Side-chain choices in a minibinder against a HEPN domain protein

The starting design is a 94-residue minibinder that lays its third and fourth helices against a HEPN domain-containing protein from Thermoprotei.

Target sequence: MSFLLENAKNFFHDANRDFEEGIWNLSVFRSEQALQLCVKYKLYTYLGDYTKTHNLKELLEALKRFENVNVDSLMVDFLTQSYMSKRYLPYVFSKETAEKVLKFVENLMKMLKCL

Starting design: SSPAERRLAERIARAFDRIGDILGAGEPGAVESAYDRLAALDDADLSDDLRKAKRILLDELRKQIGSATPSQLDFLSSQHHDIARSTREQARRN

Folding the sequences together gives this model.
């Protein structure tokens, strides 16, 4: 099992723990990190390398050349912006937001066989 | 923060809540109406962080015109309500 896949799983489990503890912003952040690493792992399995970018949207677009990834573009844009624009967060994510993110990331990671 | 700053923050928070309500109700034209209301907020009344959030949300709303699913409308609604709550909380702390 690659270092990328193991770390993706660990971040996802941490995101669930954050959610259960009511730490919504951290749950969102760790969910995004889990998905990012999962996609990097998948790209590595196809290409023998992975991109250096932290842009989730770009990573998922690259993965579309190898897998049929049909994903909610609004959620991808949200997660990409949340990671790239860490300092625009004057607002606190709600439980509802964190739950929607966690479910989206879980479903996609299962589809990609990272979970 | 001053009483005037708190009143401004409450007015801005109510505007975001109204936009969230429009999106959550999901009637025809919800995305367009939300876009118009968000665009009408005066940047001079918004912090740097809120102006950035406004720009990001306007871009997302524009992409969803005519095509938003109920799930996407719920998520956009949540984002506007999250901003409203955070705006009120920030005003109380200041």
């Amino acid at each position: 099992m690659s270092f990328l896949l193991e770390n993706a799983k660990n971040f996802f489990h941490d995101a669930n723990r954050d959610f259960e503890e009511g730490i919504w912003n951290l749950s969102v952040f760790r969910s995004e990190q889990a998905l990012q690493l999962c996609v990097k792992y998948k790209l590595y399995t196809y290409l023998g390398d992975y991109t250096k970018t932290h842009n989730l949207k770009e990573l998922l677009e690259a993965l579309k050349r190898f897998e049929n990834v049909n994903v909610d573009s609004l959620m991808v844009d949200f997660l990409t912006q949340s990671y790239m624009s860490k300092r625009y967060l004057p607002y606190v994510f709600s439980k509802e937001t964190a739950e929607k993110v966690l479910k989206f990331v879980e479903n996609l990671m299962k589809m990609l066989k990272c979970l | 923060s001053s009483p005037a700053e708190r009143r401004l923050a409450e007015r801005i928070a109510r505007a975001f809540d109204r936009i969230g309500d429009i999106l959550g109700a999901g009637e025809p034209g919800a995305v367009e109406s939300a876009y118009d209301r968000l665009a009408a907020l005066d940047d001079a009344d918004l912090s740097d962080d809120l102006r950035k959030a406004k720009r990001i949300l306007l871009d997302e709303l524009r992409k969803q015109i005519g095509s938003a699913t109920p799930s996407q409308l719920d998520f956009l609604s949540s984002q506007h309500h999250d901003i409203a709550r955070s705006t009120r909380e920030q005003a109380r702390r200041n």

Binder Phe75 sits among target Leu74, Met75, Phe78 and Lys100, while binder Asp82 hydrogen-bonds to target Ser94 and Thr97. Nothing here has been made or tested; all structures and outcomes are predictions. Each round makes substitutions in the parent sequence, the best binder so far.

Problem 1. Would adopting Asp49→Trp, Leu76→Met, Gln79→Leu and Asp82→Leu improve our binder?

Solution. No, a predicted setback, with no reliable pose. Leucine cannot reproduce the side-chain hydrogen bonds from binder Asp82 to target Ser94 and Thr97, a plausible cost, though any of the four substitutions could be responsible.

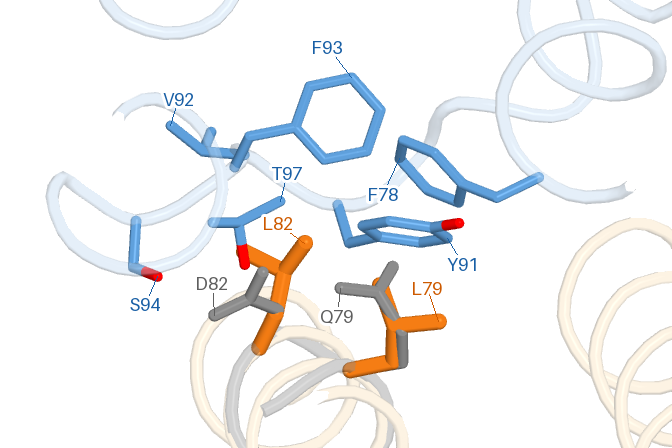
Asp82→Leu and Gln79→Leu are overlaid on the parent's pose near target Phe78, Ser94 and Thr97, with old side chains gray, new ones orange and target residues blue. Each close-up shows one of several predicted models, with close polar atoms joined by dashes; the discussion ignores those that don't recur across predictions.

Problem 2. Would Lys63→Leu be a step backward?

Solution. Yes, predicted binding worsens, and the placement becomes uncertain. Binder Lys63, on helix 3, forms a salt bridge with target Asp77 but lies near positively charged target Lys57. Here, losing the attraction probably outweighs relieving the repulsion.

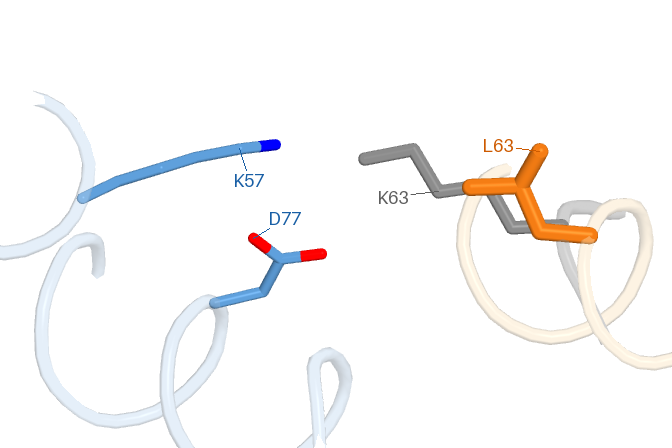
Lys63→Leu is shown with target Lys57 and Asp77.

Problem 3. Leu76→Arg with Ile83→Lys: keep, cut, or indifferent?

Solution. Cut; modelled binding worsens. The original helix 4 residues rest against target Leu74 and Tyr91, respectively. Charged replacements may suit these nonpolar contacts poorly, though no dependable pose shows how.

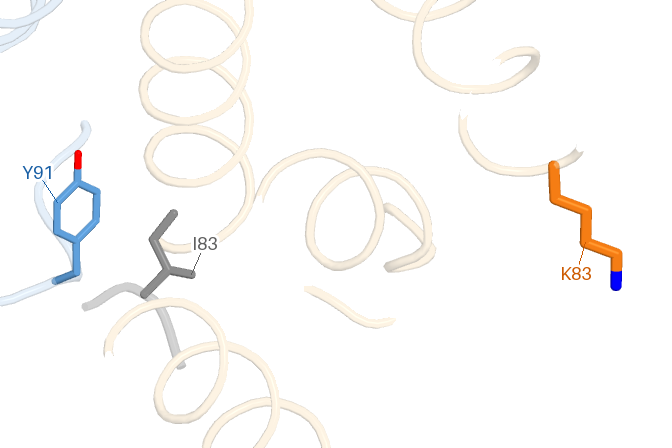
Ile83→Lys is overlaid on the parent's pose beside target Tyr91.

Problem 4. Would switching to Phe75→Val and Asp82→Glu improve the binder?

Solution. No, a computed setback, with the docking unresolved. Valine probably underfills the space binder Phe75 occupies by target Met75 and Phe78, while the longer glutamate may misalign the hydrogen bonds to target Ser94 and Thr97.

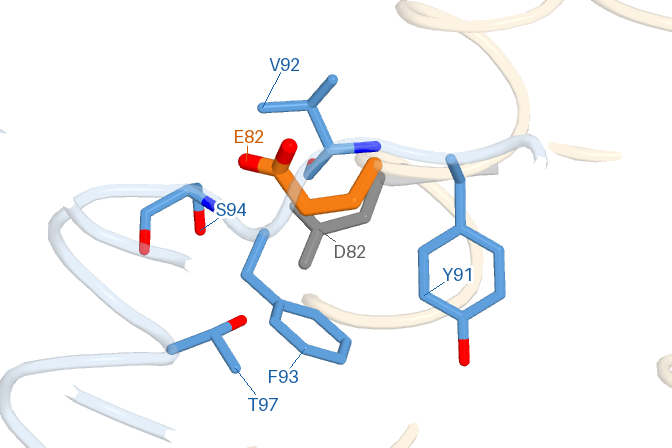
Asp82→Glu is overlaid on the parent's pose near target Ser94 and Thr97.

Problem 5. Would Gln72→Glu with Arg85→Phe be a step backward?

Solution. Yes, expected binding weakens, and no clear pose emerges. Binder Gln72 hydrogen-bonds to target Asp72, which glutamate would likely repel. Binder Arg85 only grazes target Val92 and Ser94, so its part is unclear.

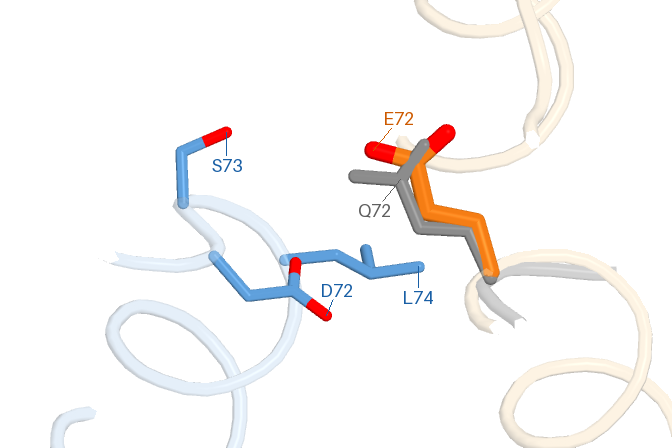
Gln72→Glu is shown with target Asp72, Ser73 and Leu74.

Problem 6. What is the call on Ile56→Gln with Gln79→Leu: keep, cut, or indifferent?

Solution. Keep; predicted binding improves greatly, and both enter the parent sequence. Each position retains its partner, with seemingly better-matched chemistry: binder Gln56 meets polar target Gln81, and binder Leu79 meets the nonpolar ring of target Phe78. Contacts also shift around the target's Leu89–Tyr91 loop. Neither substitution earns sole credit.

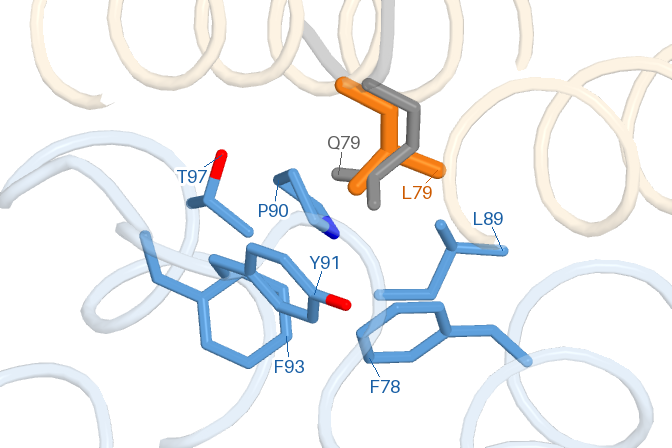
Gln79→Leu is shown with target Phe78, Tyr91 and Phe93.

Problem 7. Would Glu60→Met with Phe75→Tyr improve on the parent sequence?

Solution. No, a large predicted setback. Binder Met60 removes a like-charge pairing with target Asp77 and reaches target Phe78, which looks helpful. Binder Tyr75 keeps the phenylalanine's neighbors. The contacts do not explain the loss, though burying tyrosine's hydroxyl could be costly.

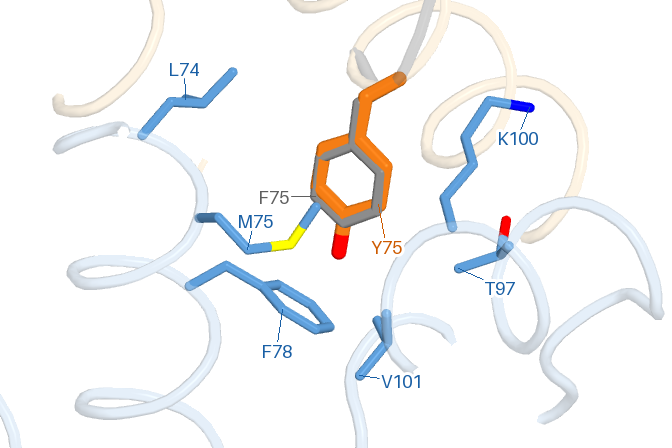
Phe75→Tyr is shown among target Leu74, Met75, Phe78 and Val101.

Problem 8. Would Gln64→Arg set this binder back?

Solution. No, a predicted step forward, and it joins the parent sequence. On helix 3, glutamine scarcely reaches target Ser73 and Leu74, whereas arginine hydrogen-bonds to the first and lies against the second. Its length probably helps, as may its positive charge near target Asp77.

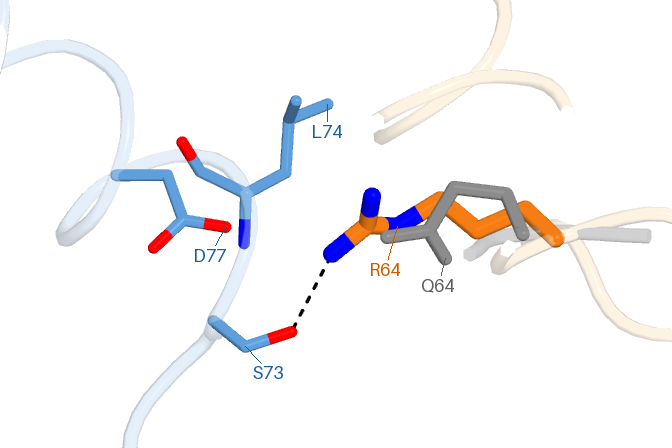
Gln64→Arg is shown with target Ser73, Leu74 and Asp77.

Problem 9. Ser78→Leu: keep, cut, or indifferent?

Solution. Indifferent; computed binding is about flat, so serine stays. This helix 4 position trades hydrogen bonds to target Ser94 and Thr97 for packing against target Lys100, and the effects apparently cancel.

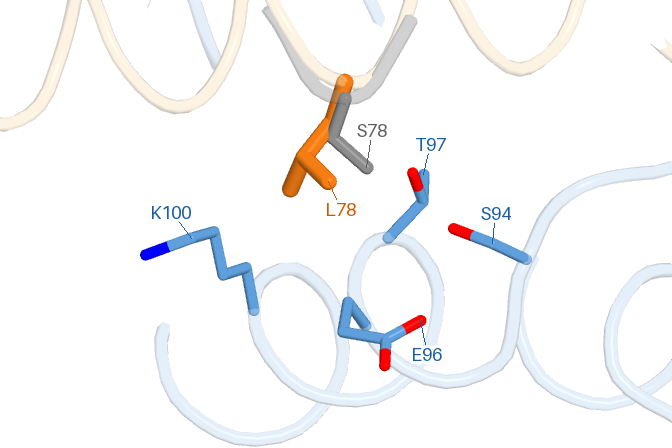
Ser78→Leu is shown with target Ser94, Glu96, Thr97 and Lys100.

Problem 10. Would adopting Glu60→Ile and Asp82→Leu improve our binder?

Solution. No, a severe predicted setback, without a trustworthy pose. Losing binder Asp82's hydrogen bonds is again a suspect, although branched isoleucine might also fit poorly beside target Leu74 and Asp77.

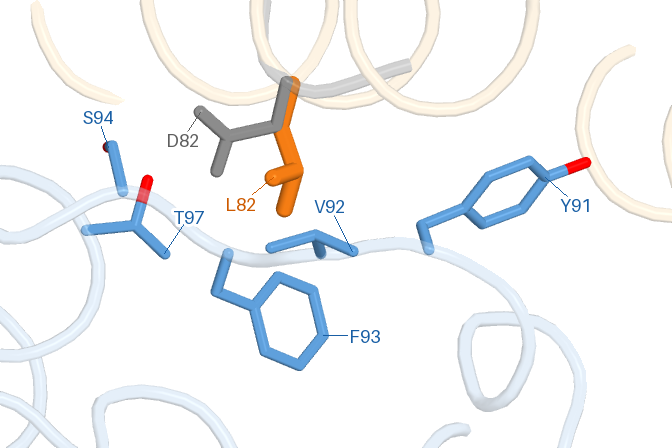
Asp82→Leu is overlaid on the parent's pose near target Phe93, Ser94 and Thr97.

Problem 11. Would Leu79→Lys with Gln90→Phe be a step backward?

Solution. Yes, modelled binding worsens sharply. Neither new side chain holds a lasting contact. Binder Gln90 only brushes target Pro90 in the parent, so losing binder Leu79's nonpolar packing against target Phe78 is the likelier cause.

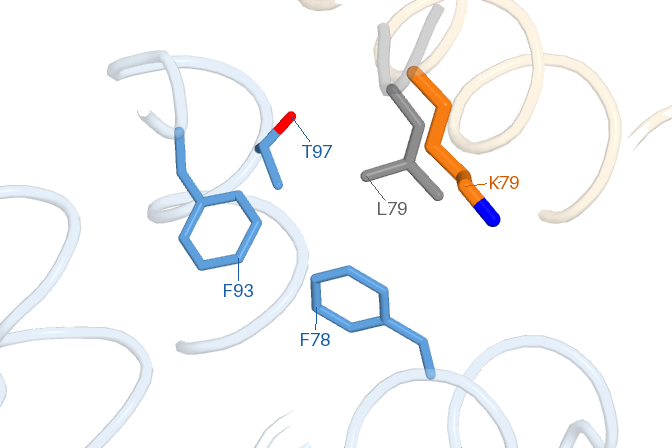
Leu79→Lys is shown with target Phe78, Phe93 and Thr97.

Problem 12. Gln72→Tyr with Gln90→Ile: keep, cut, or indifferent?

Solution. Cut; predicted binding is far worse, and the placement is uncertain. A bulky ring may disrupt binder Gln72's hydrogen bond to target Asp72, but the second substitution, near target Pro90, cannot be cleared.

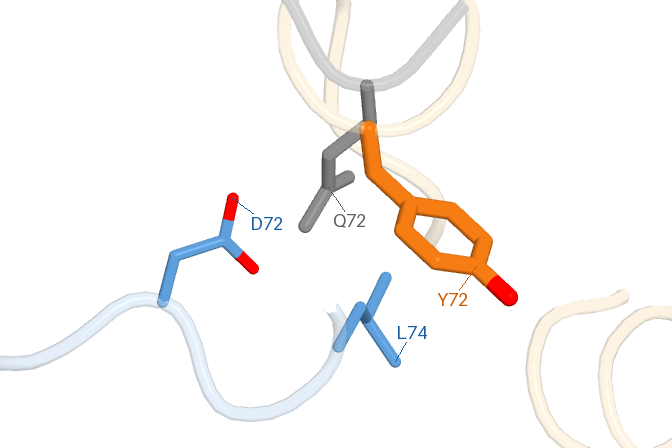
Gln72→Tyr is shown with target Asp72 and Leu74.

Problem 13. Would Gln56→His with Arg64→Gln improve on the parent sequence?

Solution. No, a major computed setback. Binder His56 gains a hydrogen bond to target Gln81, but binder Gln64 gives up arginine's hold on target Ser73 and Leu74. Round 8 suggests this reversal explains at least part of the loss.

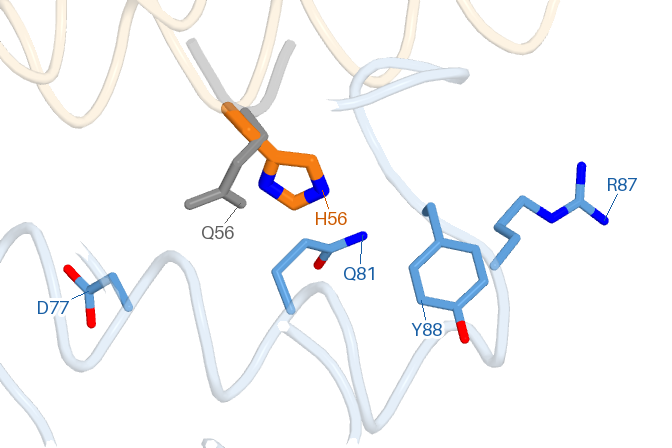
Gln56→His is shown with target Asp77, Gln81 and Tyr88.

Problem 14. Would Phe75→Tyr with Ile83→Trp set the binder back?

Solution. Yes, expected binding falls steeply. Both positions keep their partners, while contacts with target Pro90, Val92 and Glu96 are lost elsewhere. The tyrosine hydroxyl may again be unwelcome, and tryptophan may crowd target Tyr91.

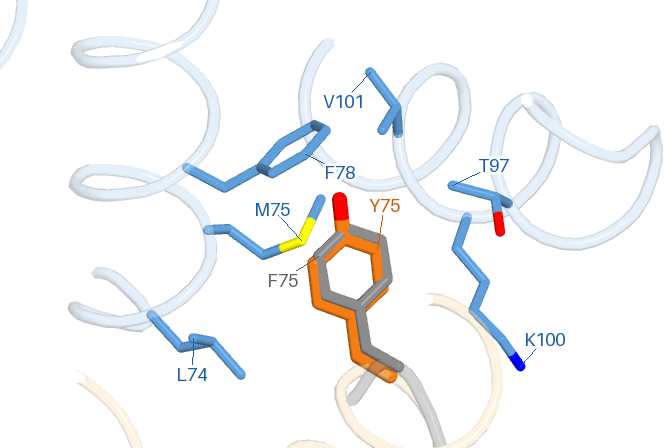
Phe75→Tyr is shown among target Met75, Phe78, Thr97 and Lys100.

Problem 15. Asp49→Ala, Glu60→Leu, Ile83→Val and Asn94→Gln: keep, cut, or indifferent?

Solution. Keep; predicted binding improves, and all four enter the parent sequence. Binder Leu60 removes the negative charge beside target Asp77 and extends the packing to target Phe78 and Gln81. This plausibly helps, since methionine and isoleucine here lose only alongside other suspect substitutions, but its effect is not isolated. Binder Ala49 and Val83 still touch target Pro90 and Tyr91, respectively, while binder Gln94 stays off the interface. Binder Gln56 gains hydrogen bonds to target Gln81 and Ser85, and binder Lys63 loses its salt bridge.

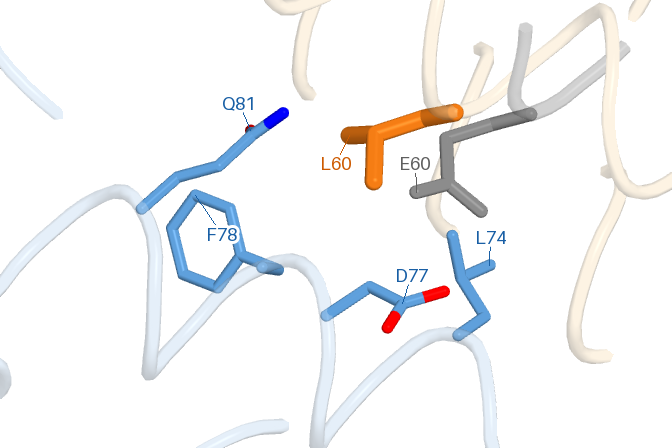
Glu60→Leu is shown with target Leu74, Asp77, Phe78 and Gln81.

Problem 16. Would Lys52→Arg, Arg64→Gln, Leu79→Gln and Val83→Ile be a step backward?

Solution. Yes, modelled binding worsens greatly. Binder position 52 loses its hydrogen bond to the backbone of target Tyr88, position 64 its polar links to target Ser73 and Asp77, and position 83 its contact with target Tyr91. Binder Gln79 gains a hydrogen bond to target Thr97 but puts a polar group against target Phe78. The cost may well be shared.

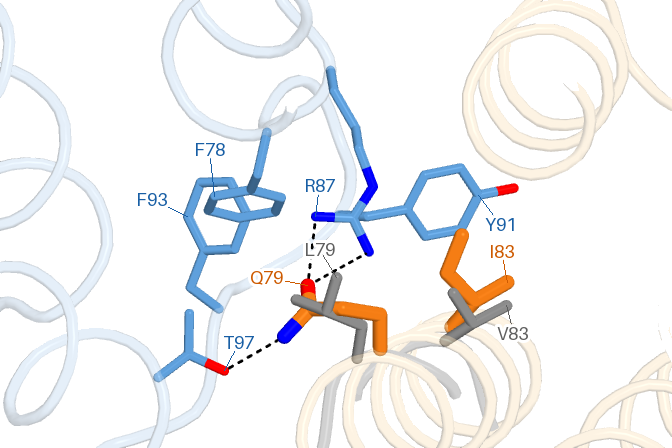
Leu79→Gln and Val83→Ile are shown with target Phe78, Tyr91 and Thr97.

The best design overall comes from round 15 and is predicted to bind far better than the start, with a confidently modelled interface. It carries Asp49→Ala, Ile56→Gln, Glu60→Leu, Gln64→Arg, Gln79→Leu, Ile83→Val and Asn94→Gln.

Final design: SSPAERRLAERIARAFDRIGDILGAGEPGAVESAYDRLAALDDADLSDALRKAKRQLLDLLRKRIGSATPSQLDFLSSLHHDVARSTREQARRQ

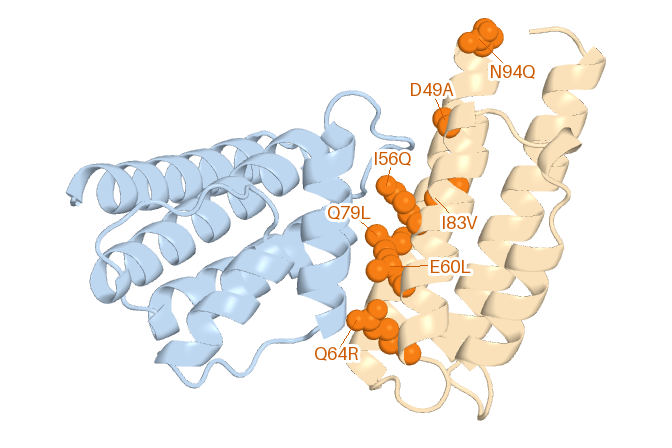
The whole final complex shows the target in pale blue, the binder in pale orange and side chains that differ from the start as orange spheres.

The predictions favor a binder that covers target Leu74 and Phe78 with nonpolar side chains, here Phe75, Leu60 and Leu79. Around that patch they favor matched polar partners: binder Arg64 for target Ser73 and Asp77, binder Gln56 for target Gln81 and Ser85, binder Gln72 for target Asp72, and binder Asp82 for target Ser94 and Thr97. Small nonpolar residues at binder positions 49 and 83 appear sufficient against target Pro90 and Tyr91.

They disfavor binders with tyrosine or valine at 75, replacements for Gln72 or Asp82, leucine at 63, or positive charges at 76, 79 or 83. Most of these preferences are inferred from grouped substitutions; arginine at 64 is the only predicted gain shown on its own.